A tyrosine on a helix near the C-terminus marked the site studied here on a DUF2533 family protein from Bacillaceae. It lay beside a patch of aliphatic side chains bordered by charged residues.

The target had the sequence: MSVHKEISAHSKKQHELVRTFASLEARREQAIEAAVLLCKEGKPFSVDGINAVTAEINELSQKYTIIPGRKVVTEEMVKEYVARI

The starting binder was a nanobody (VHH) with the sequence: QLQLVESGGGLVQAGGSLRLSCTASGFTYEMGWFRQGPGKEREFVASIFVRSGTTYYADSVKGRFTISRDNAKNTLYLQMNSLKSEDTAVYYCAAMRGFPETPGSDDIYWGKGTRVTVSS

Co-folded model of the target and the binder:
Amino acid sequence: MSVHKEISAHSKKQHELVRTFASLEARREQAIEAAVLLCKEGKPFSVDGINAVTAEINELSQKYTIIPGRKVVTEEMVKEYVARI
Amino acid sequence: QLQLVESGGGLVQAGGSLRLSCTASGFTYEMGWFRQGPGKEREFVASIFVRSGTTYYADSVKGRFTISRDNAKNTLYLQMNSLKSEDTAVYYCAAMRGFPETPGSDDIYWGKGTRVTVSS
């Protein structure tokens, strides 16, 4: 593969990686919002859906330094957030 | 430092309508309205997640109040219809800048409030 093609392939890979992370981040955010809303309603909620996505992000982060990691979300974090607002 | 500026309060007859506004000086994650009536504790009215637009309402205002945002103006609205004397309160805009995992975004921010008086 020519140097020109290697540079183009590297640039395309980085764009795909950023798009993959953005999609995962959006999915995680949607799961957080769902848990917050259930908590506000006084209903049972789970953080498992949030943290399944957290794990996917963190696996990607360990392979690629440009991808930031995310903290595991606990039920207490959701409850504390809801208690403030 | 996030600043929230409310406007639109005033005197209105029962059954009437009023629209409150709140302009935020920076990024917000969730915004909402609270109110404090005479001799009462501050109570939740409505909230909206900025990105998704998902809303949540206190039971006492469902069907009468509508929360919304103009993203371009970074402005939160509360449309209040079918007003009752029980809606008389100082209305406060509130905002969270992020979920707790985000450093420096744990604080809740409050506006100064705008007074709404519903006369019979």
């Amino acid at each position: 593969m020519s140097v020109h093609k290697e540079i183009s392939a590297h640039s395309k890979k980085q764009h795909e990686l950023v798009r993959t992370f953005a999609s995962l981040e959006a999915r995680r955010e949607q799961a957080i919002e769902a848990a917050v809303l259930l908590c506000k309603e006084g209903k049972p909620f789970s953080v498992d859906g949030i943290n399944a996505v957290t794990a996917e992000i963190n696996e990607l982060s360990q392979k690629y330094t440009i991808i930031p990691g995310r903290k595991v979300v606990t039920e207490e974090m959701v409850k504390e957030y809801v208690a403030r607002i | 430092q996030l600043q929230l500026v409310e406007s639109g309060g005033g005197l209105v007859q029962a059954g009437g309508s009023l629209r409150l506004s709140c302009t935020a000086s920076g990024f917000t994650y969730e915004m909402g309205w609270f109110r404090q009536g005479p001799g009462k504790e501050r109570e939740f009215v409505a909230s909206i997640f900025v990105r998704s637009g998902t809303t949540y309402y206190a039971d006492s205002v469902k069907g009468r109040f509508t929360i919304s945002r103009d993203n371009a103006k970074n402005t939160l609205y509360l449309q209040m219809n079918s007003l009752k004397s029980e809606d008389t309160a100082v209305y406060y805009c509130a905002a969270m800048r992020g979920f707790p995992e985000t450093p420096g975004s744990d604080d809740i921010y409050w506006g100064k409030g705008t007074r709404v008086t519903v006369s019979s």

Residues were numbered sequentially along each chain, not by an antibody scheme. All structures and all effects on binding were computed rather than measured.

In the starting complex, that tyrosine, target Y81, was surrounded by Y29 and E30 from the binder's CDR1 and by M96, F99 and P100 from its CDR3. Binder F49, S52 and Y56, in and around CDR2, lay along the target helix running from E33 to E41. Each variant was made from, and compared with, the best design so far, termed the reference.

The Y29A mutation, in CDR1, gave a far poorer predicted binder. The tyrosine had rested against target E29 and Y81, and with alanine the nanobody could not be placed reliably on the target. A methyl group was probably too small to span those residues.

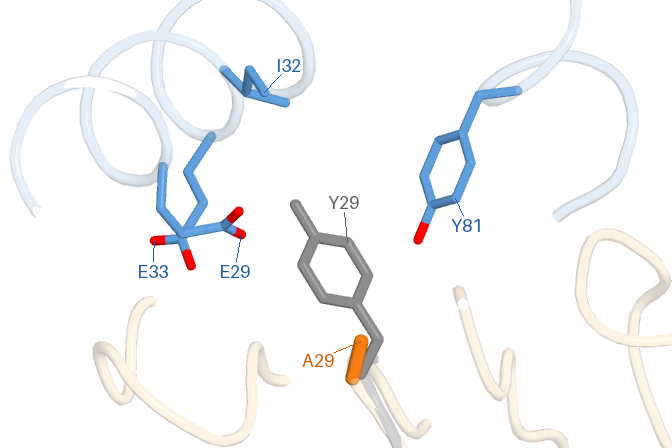
Binder mutation Y29A laid onto the earlier pose, with the old side chain in gray, the new one in orange and target E29, I32, E33 and Y81 in blue. Dashes in these pictures mark polar contacts in a single prediction; some don't hold up in repeat predictions, and the text doesn't count them.

In CDR3, G98I also made the nanobody a much poorer predicted binder. The glycine had only grazed target Y81, and the variant yielded no dependable complex. A bulky, β-branched residue may have crowded the loop or disfavored a backbone shape open to glycine.

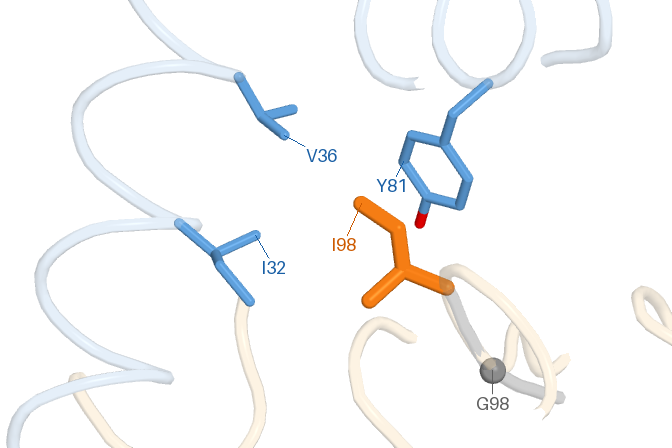
Binder mutation G98I, with target I32, V36 and Y81.

G98P, at the same position, was a poorer predicted binder than the reference. Proline lay against target I32 and Y81, while binder Y29 gained a hydrogen bond to target E25 and binder R51 reached target A26 and E29. However, binder Y29 and P100 both left Y81, and F99 left target V36. Together, the mutations at position 98 suggested that glycine's small size or flexibility helped its neighbors sit properly.

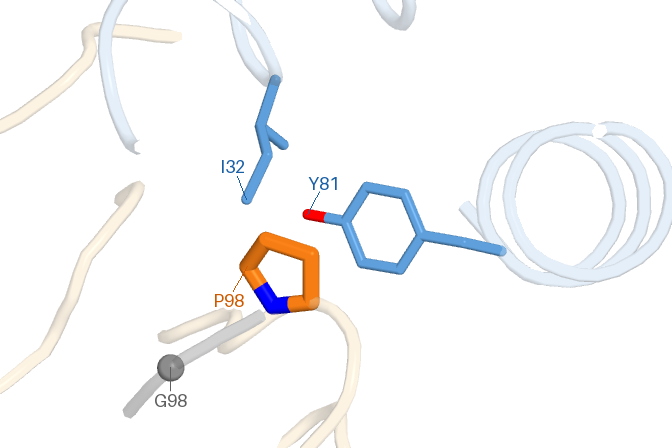
Binder mutation G98P beside target I32 and Y81, with the old binder laid onto the new pose.

Adding a hydroxyl to the next residue, through F99Y, produced a far poorer predicted binder. The phenylalanine had occupied the hydrophobic patch formed by target I32, V36, V73, M77, V78 and Y81, whereas the variant had no convincing binding mode. The longer, more polar side chain may have been hard to accommodate among those nonpolar groups.

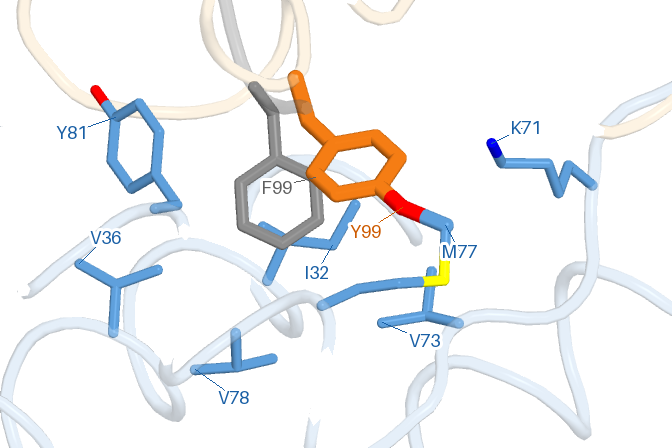
Binder mutation F99Y, with target I32, V36, K71, V73, M77, V78 and Y81.

The F99V variant was likewise a much poorer predicted binder. Its placement was too uncertain to show whether any of the ring's contacts survived. Valine is nonpolar but short and branched near the backbone, so hydrophobicity alone did not appear to suffice here.

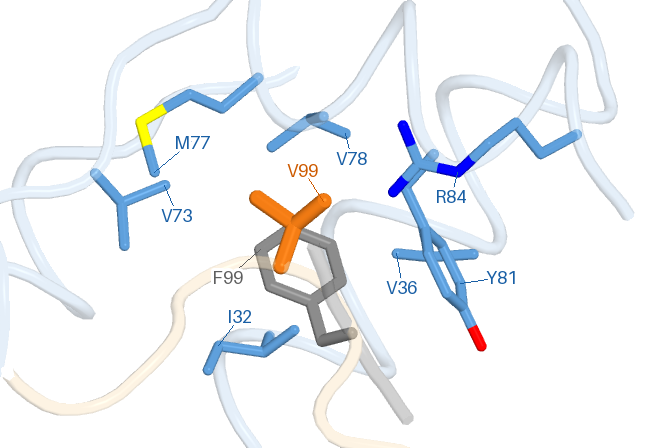
Binder mutation F99V, with target I32, V36, V73, M77, V78, Y81 and R84.

Y29W, in CDR1, gave a better predicted binder and became the reference. Tryptophan kept the tyrosine's packing against target E29 and Y81, extended it to I32 and added a hydrogen bond to E29. With its broad face and NH donor, the indole seemed well suited to a spot where the hydrophobic patch met an acidic edge.

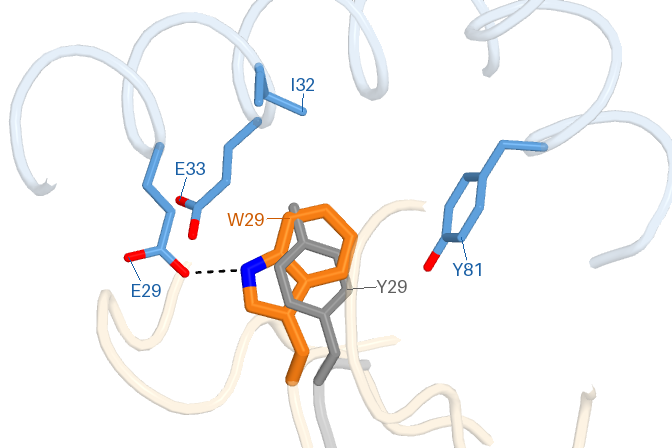
Binder mutation Y29W, with target E29, I32, E33 and Y81.

On this background, the CDR3 mutation D106N yielded a comparable predicted binder and was not retained. Aspartate had formed a salt bridge and a backbone hydrogen bond with target R84. Asparagine preserved the backbone bond and replaced the salt bridge with a further hydrogen bond and packing, while binder E101 lost contact with target M77. The neutral interactions apparently made up for the missing charge.

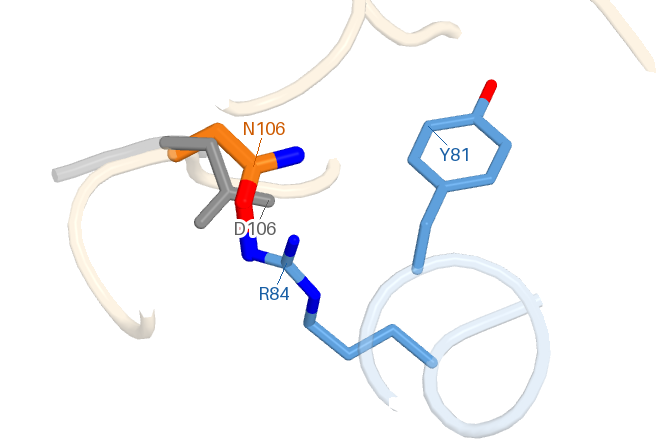
Binder mutation D106N, with target Y81 and R84.

A far poorer predicted binder resulted from F49Y, in CDR2. The phenylalanine had lain across target E33, V36 and L37, and no trustworthy arrangement emerged with tyrosine. A ring pressed against the helix may have left neither room nor a suitable partner for a hydroxyl.

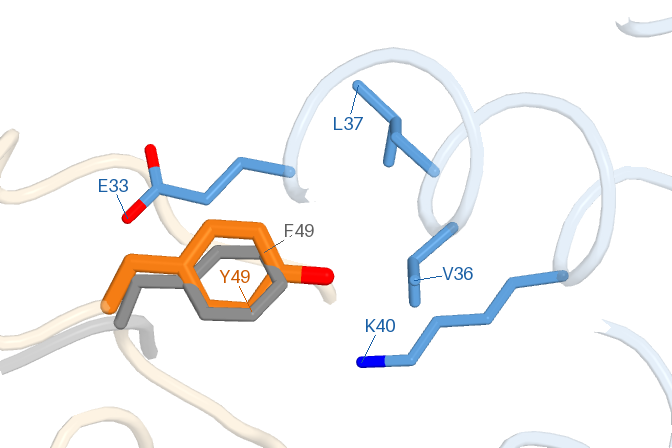
Binder mutation F49Y, with target E33, V36, L37 and K40.

With Y56E, just beyond the CDR2 loop, the nanobody was again a much poorer predicted binder. Y56 had covered target L37, K40 and E41 and formed a hydrogen bond to the backbone of K40. The variant's position could not be established. Glutamate might in principle have paired with K40, but loss of the ring and possible repulsion from E41 plausibly counted for more.

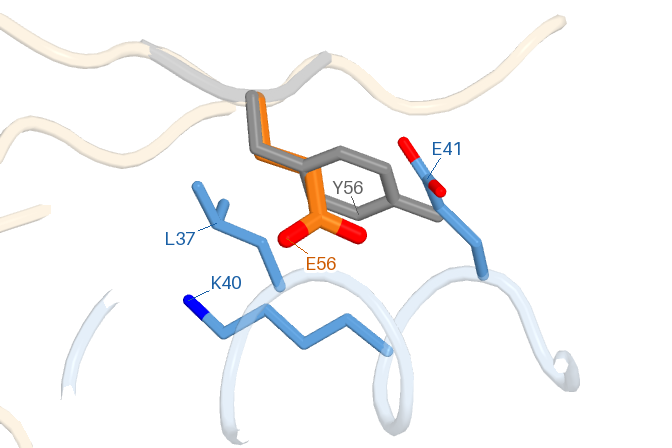
Binder mutation Y56E laid onto the earlier pose, with target L37, K40 and E41.

The CDR3 mutation T102Q led to a poorer predicted binder. Threonine's hydrogen bond to target K71 disappeared, and glutamine merely brushed target R70. Binder W29 also lost its hydrogen bond and packing with target E29, and F99 lost target V36, suggesting that the longer side chain disturbed the fit well beyond its own position.

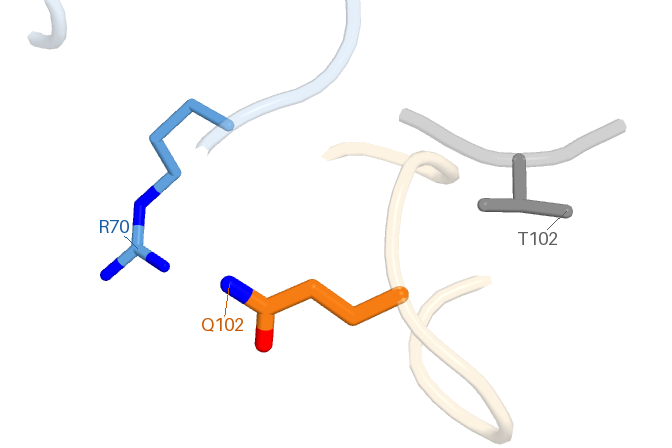
Binder mutation T102Q beside target R70, with the old binder laid onto the new pose.

E30Y, in CDR1, proved a far poorer predicted binder. The glutamate had linked separate target helices, forming a salt bridge with K40 while hydrogen bonding to Y81 and resting against it. No reliable complex was obtained with tyrosine, which could not supply the charge and was probably too bulky for the space.

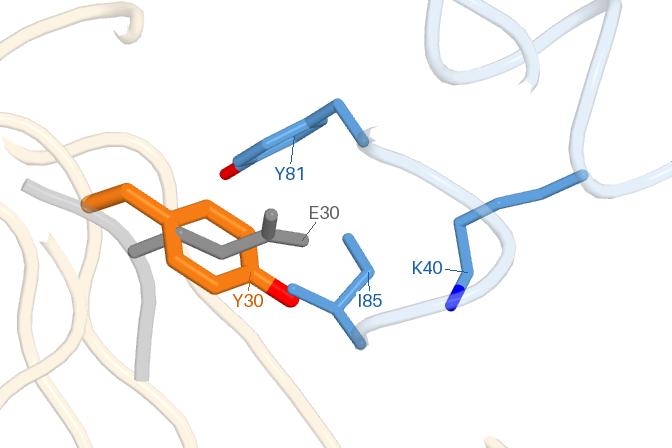
Binder mutation E30Y, with target K40, Y81 and I85.

Removing the side chain at position 99, through F99G, produced a better predicted binder, which became the reference with Y29W retained. Glycine gave up the phenylalanine's extensive packing and only skimmed target Y81 and R84. In its place, binder P100 took up contact with target I32 and V36, and binder D107 formed a salt bridge with R84. Packing was lost between binder E30 and target Y81, binder E101 and target M77, and binder I108 and target I85.

Glycine may have let CDR3 adopt a conformation in which proline covered part of the hydrophobic patch, an option less accessible with tyrosine or valine. Those mutations had been tested before Y29W, however, so the comparison was not exact.

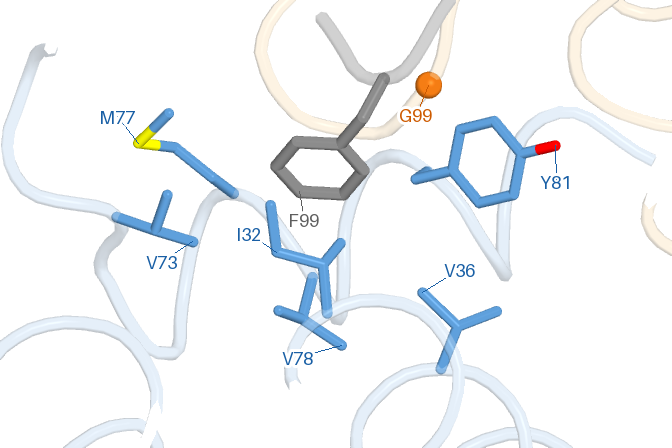
Binder mutation F99G, with target I32, V36, V73, M77, V78 and Y81.

Against the new reference, R51L in CDR2 was a poorer predicted binder. Arginine had stretched along target E29 and Q30 and formed a salt bridge with E33, whereas leucine kept only the contact with E29. This acidic stretch of helix seemed to favor a long, positively charged side chain.

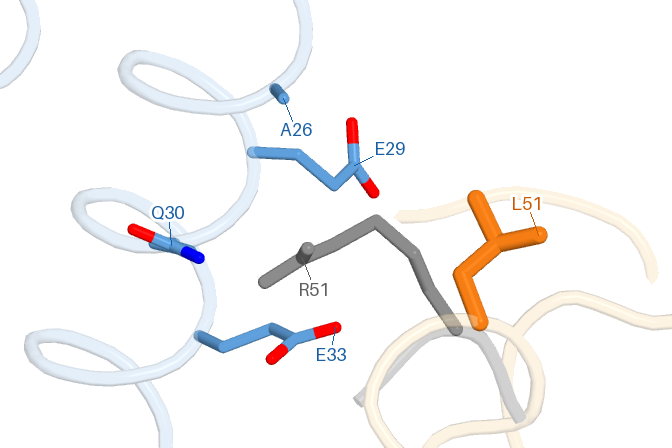
Binder mutation R51L, with target A26, E29, Q30 and E33.

M96Y, near the start of CDR3, was neither a better nor a poorer predicted binder, and the reference stood. Tyrosine leaned on target Y81 as methionine had, and binder E101 gained a backbone hydrogen bond to target K71 without evident benefit. Either large side chain appeared able to provide the packing.

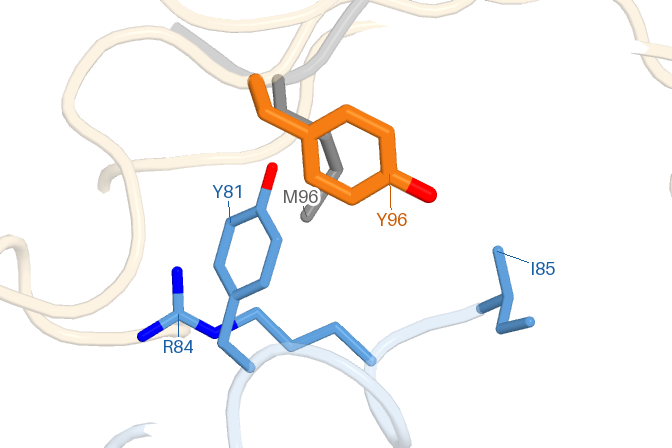
Binder mutation M96Y, with target Y81, R84 and I85.

Replacing the CDR1 tryptophan with asparagine, W29N, gave a poorer predicted binder. In this reference, W29 formed a hydrogen bond to target E29 and lay against I32, E33 and Y81, but asparagine made no persistent contact. Binder E30, P100 and E101 gained packing with target Y81, M77 and K71, respectively, while P100 lost V36. These adjustments apparently could not replace the aromatic surface.

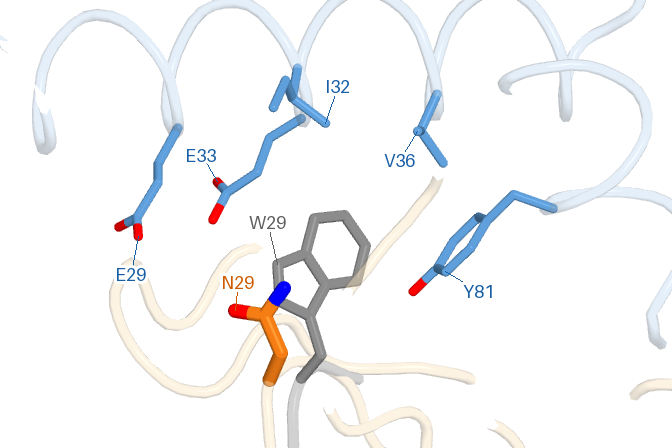
Binder mutation W29N, with target E29, I32, E33, V36 and Y81.

The W29R variant was also a poorer predicted binder. Arginine lay against target E29 and formed a salt bridge with it, but came close to the like charge of target R28. The nanobody shifted, bringing its R51 into a salt bridge with target E25 and also near R28. Binder E30 lost its bonds to target K40 and Y81, and binder F34 left target I85. The new charge pairs thus seemed to come at the expense of more useful interactions.

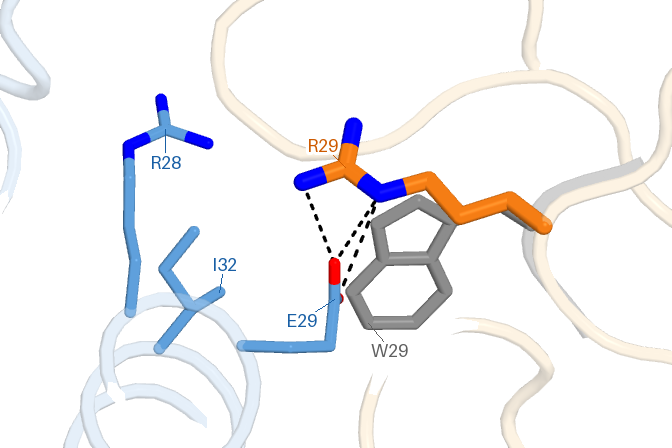
Binder mutation W29R beside target R28, E29 and I32, with the old binder laid onto the new pose.

In CDR3, P100Y resulted in a far poorer predicted binder. The proline had been seated against target I32, V36 and Y81, and the variant could not be positioned with any certainty. Tyrosine probably both overfilled that space and removed a backbone constraint that shaped the loop.

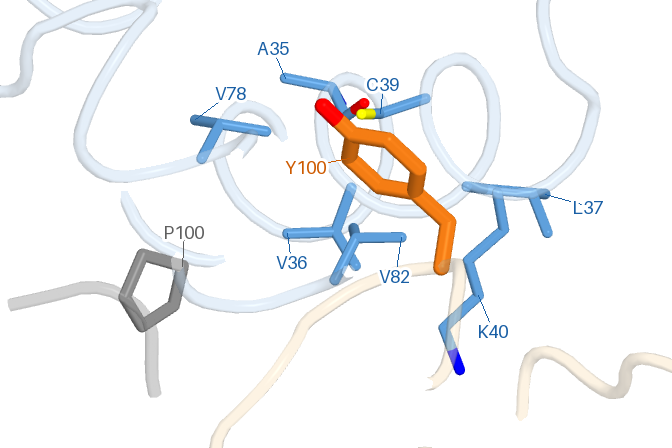
Binder mutation P100Y laid onto the earlier pose, with target residues including V36, L37, K40, V78 and V82.

The best design overall carried Y29W and F99G. It was a far better predicted binder than the starting nanobody, and its interface was modelled with confidence.

Its sequence was: QLQLVESGGGLVQAGGSLRLSCTASGFTWEMGWFRQGPGKEREFVASIFVRSGTTYYADSVKGRFTISRDNAKNTLYLQMNSLKSEDTAVYYCAAMRGGPETPGSDDIYWGKGTRVTVSS

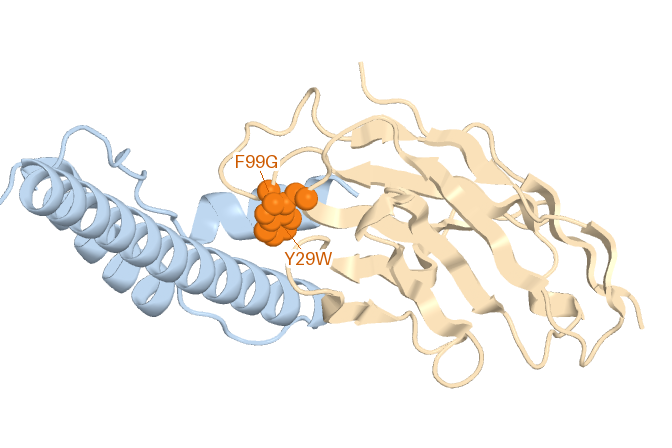
The final complex, with the target in pale blue, the binder in pale orange and the mutated positions, Y29W and F99G, as orange spheres.

Taken together, the predictions favored a binder that covered target I32, V36 and Y81 with closely fitting rings and met the surrounding charges with complementary ones. At the center, this meant a large aromatic residue at binder position 29, with tryptophan the best of those tried, and proline at 100, preceded by glycines at 98 and 99. Along the target helix, they favored phenylalanine at binder position 49 and tyrosine at 56, with glutamate at 30 to engage target K40 and Y81, and arginine at 51 to pair with target E33. Binder D107 paired with target R84 in the final model, although that position was never varied. M96Y and D106N were tolerated where tested, but brought no gain.

The predictions disfavored small or charged replacements for the aromatic residues at 29 and 56, loss of the charged side chains at 30 and 51, and glutamine at 102. They also argued against tyrosine at 30, 49, 99 or 100, isoleucine or proline at 98, and valine at 99. Within CDR3, the fit of the whole loop appeared to matter more than the extent of any single side chain's contacts.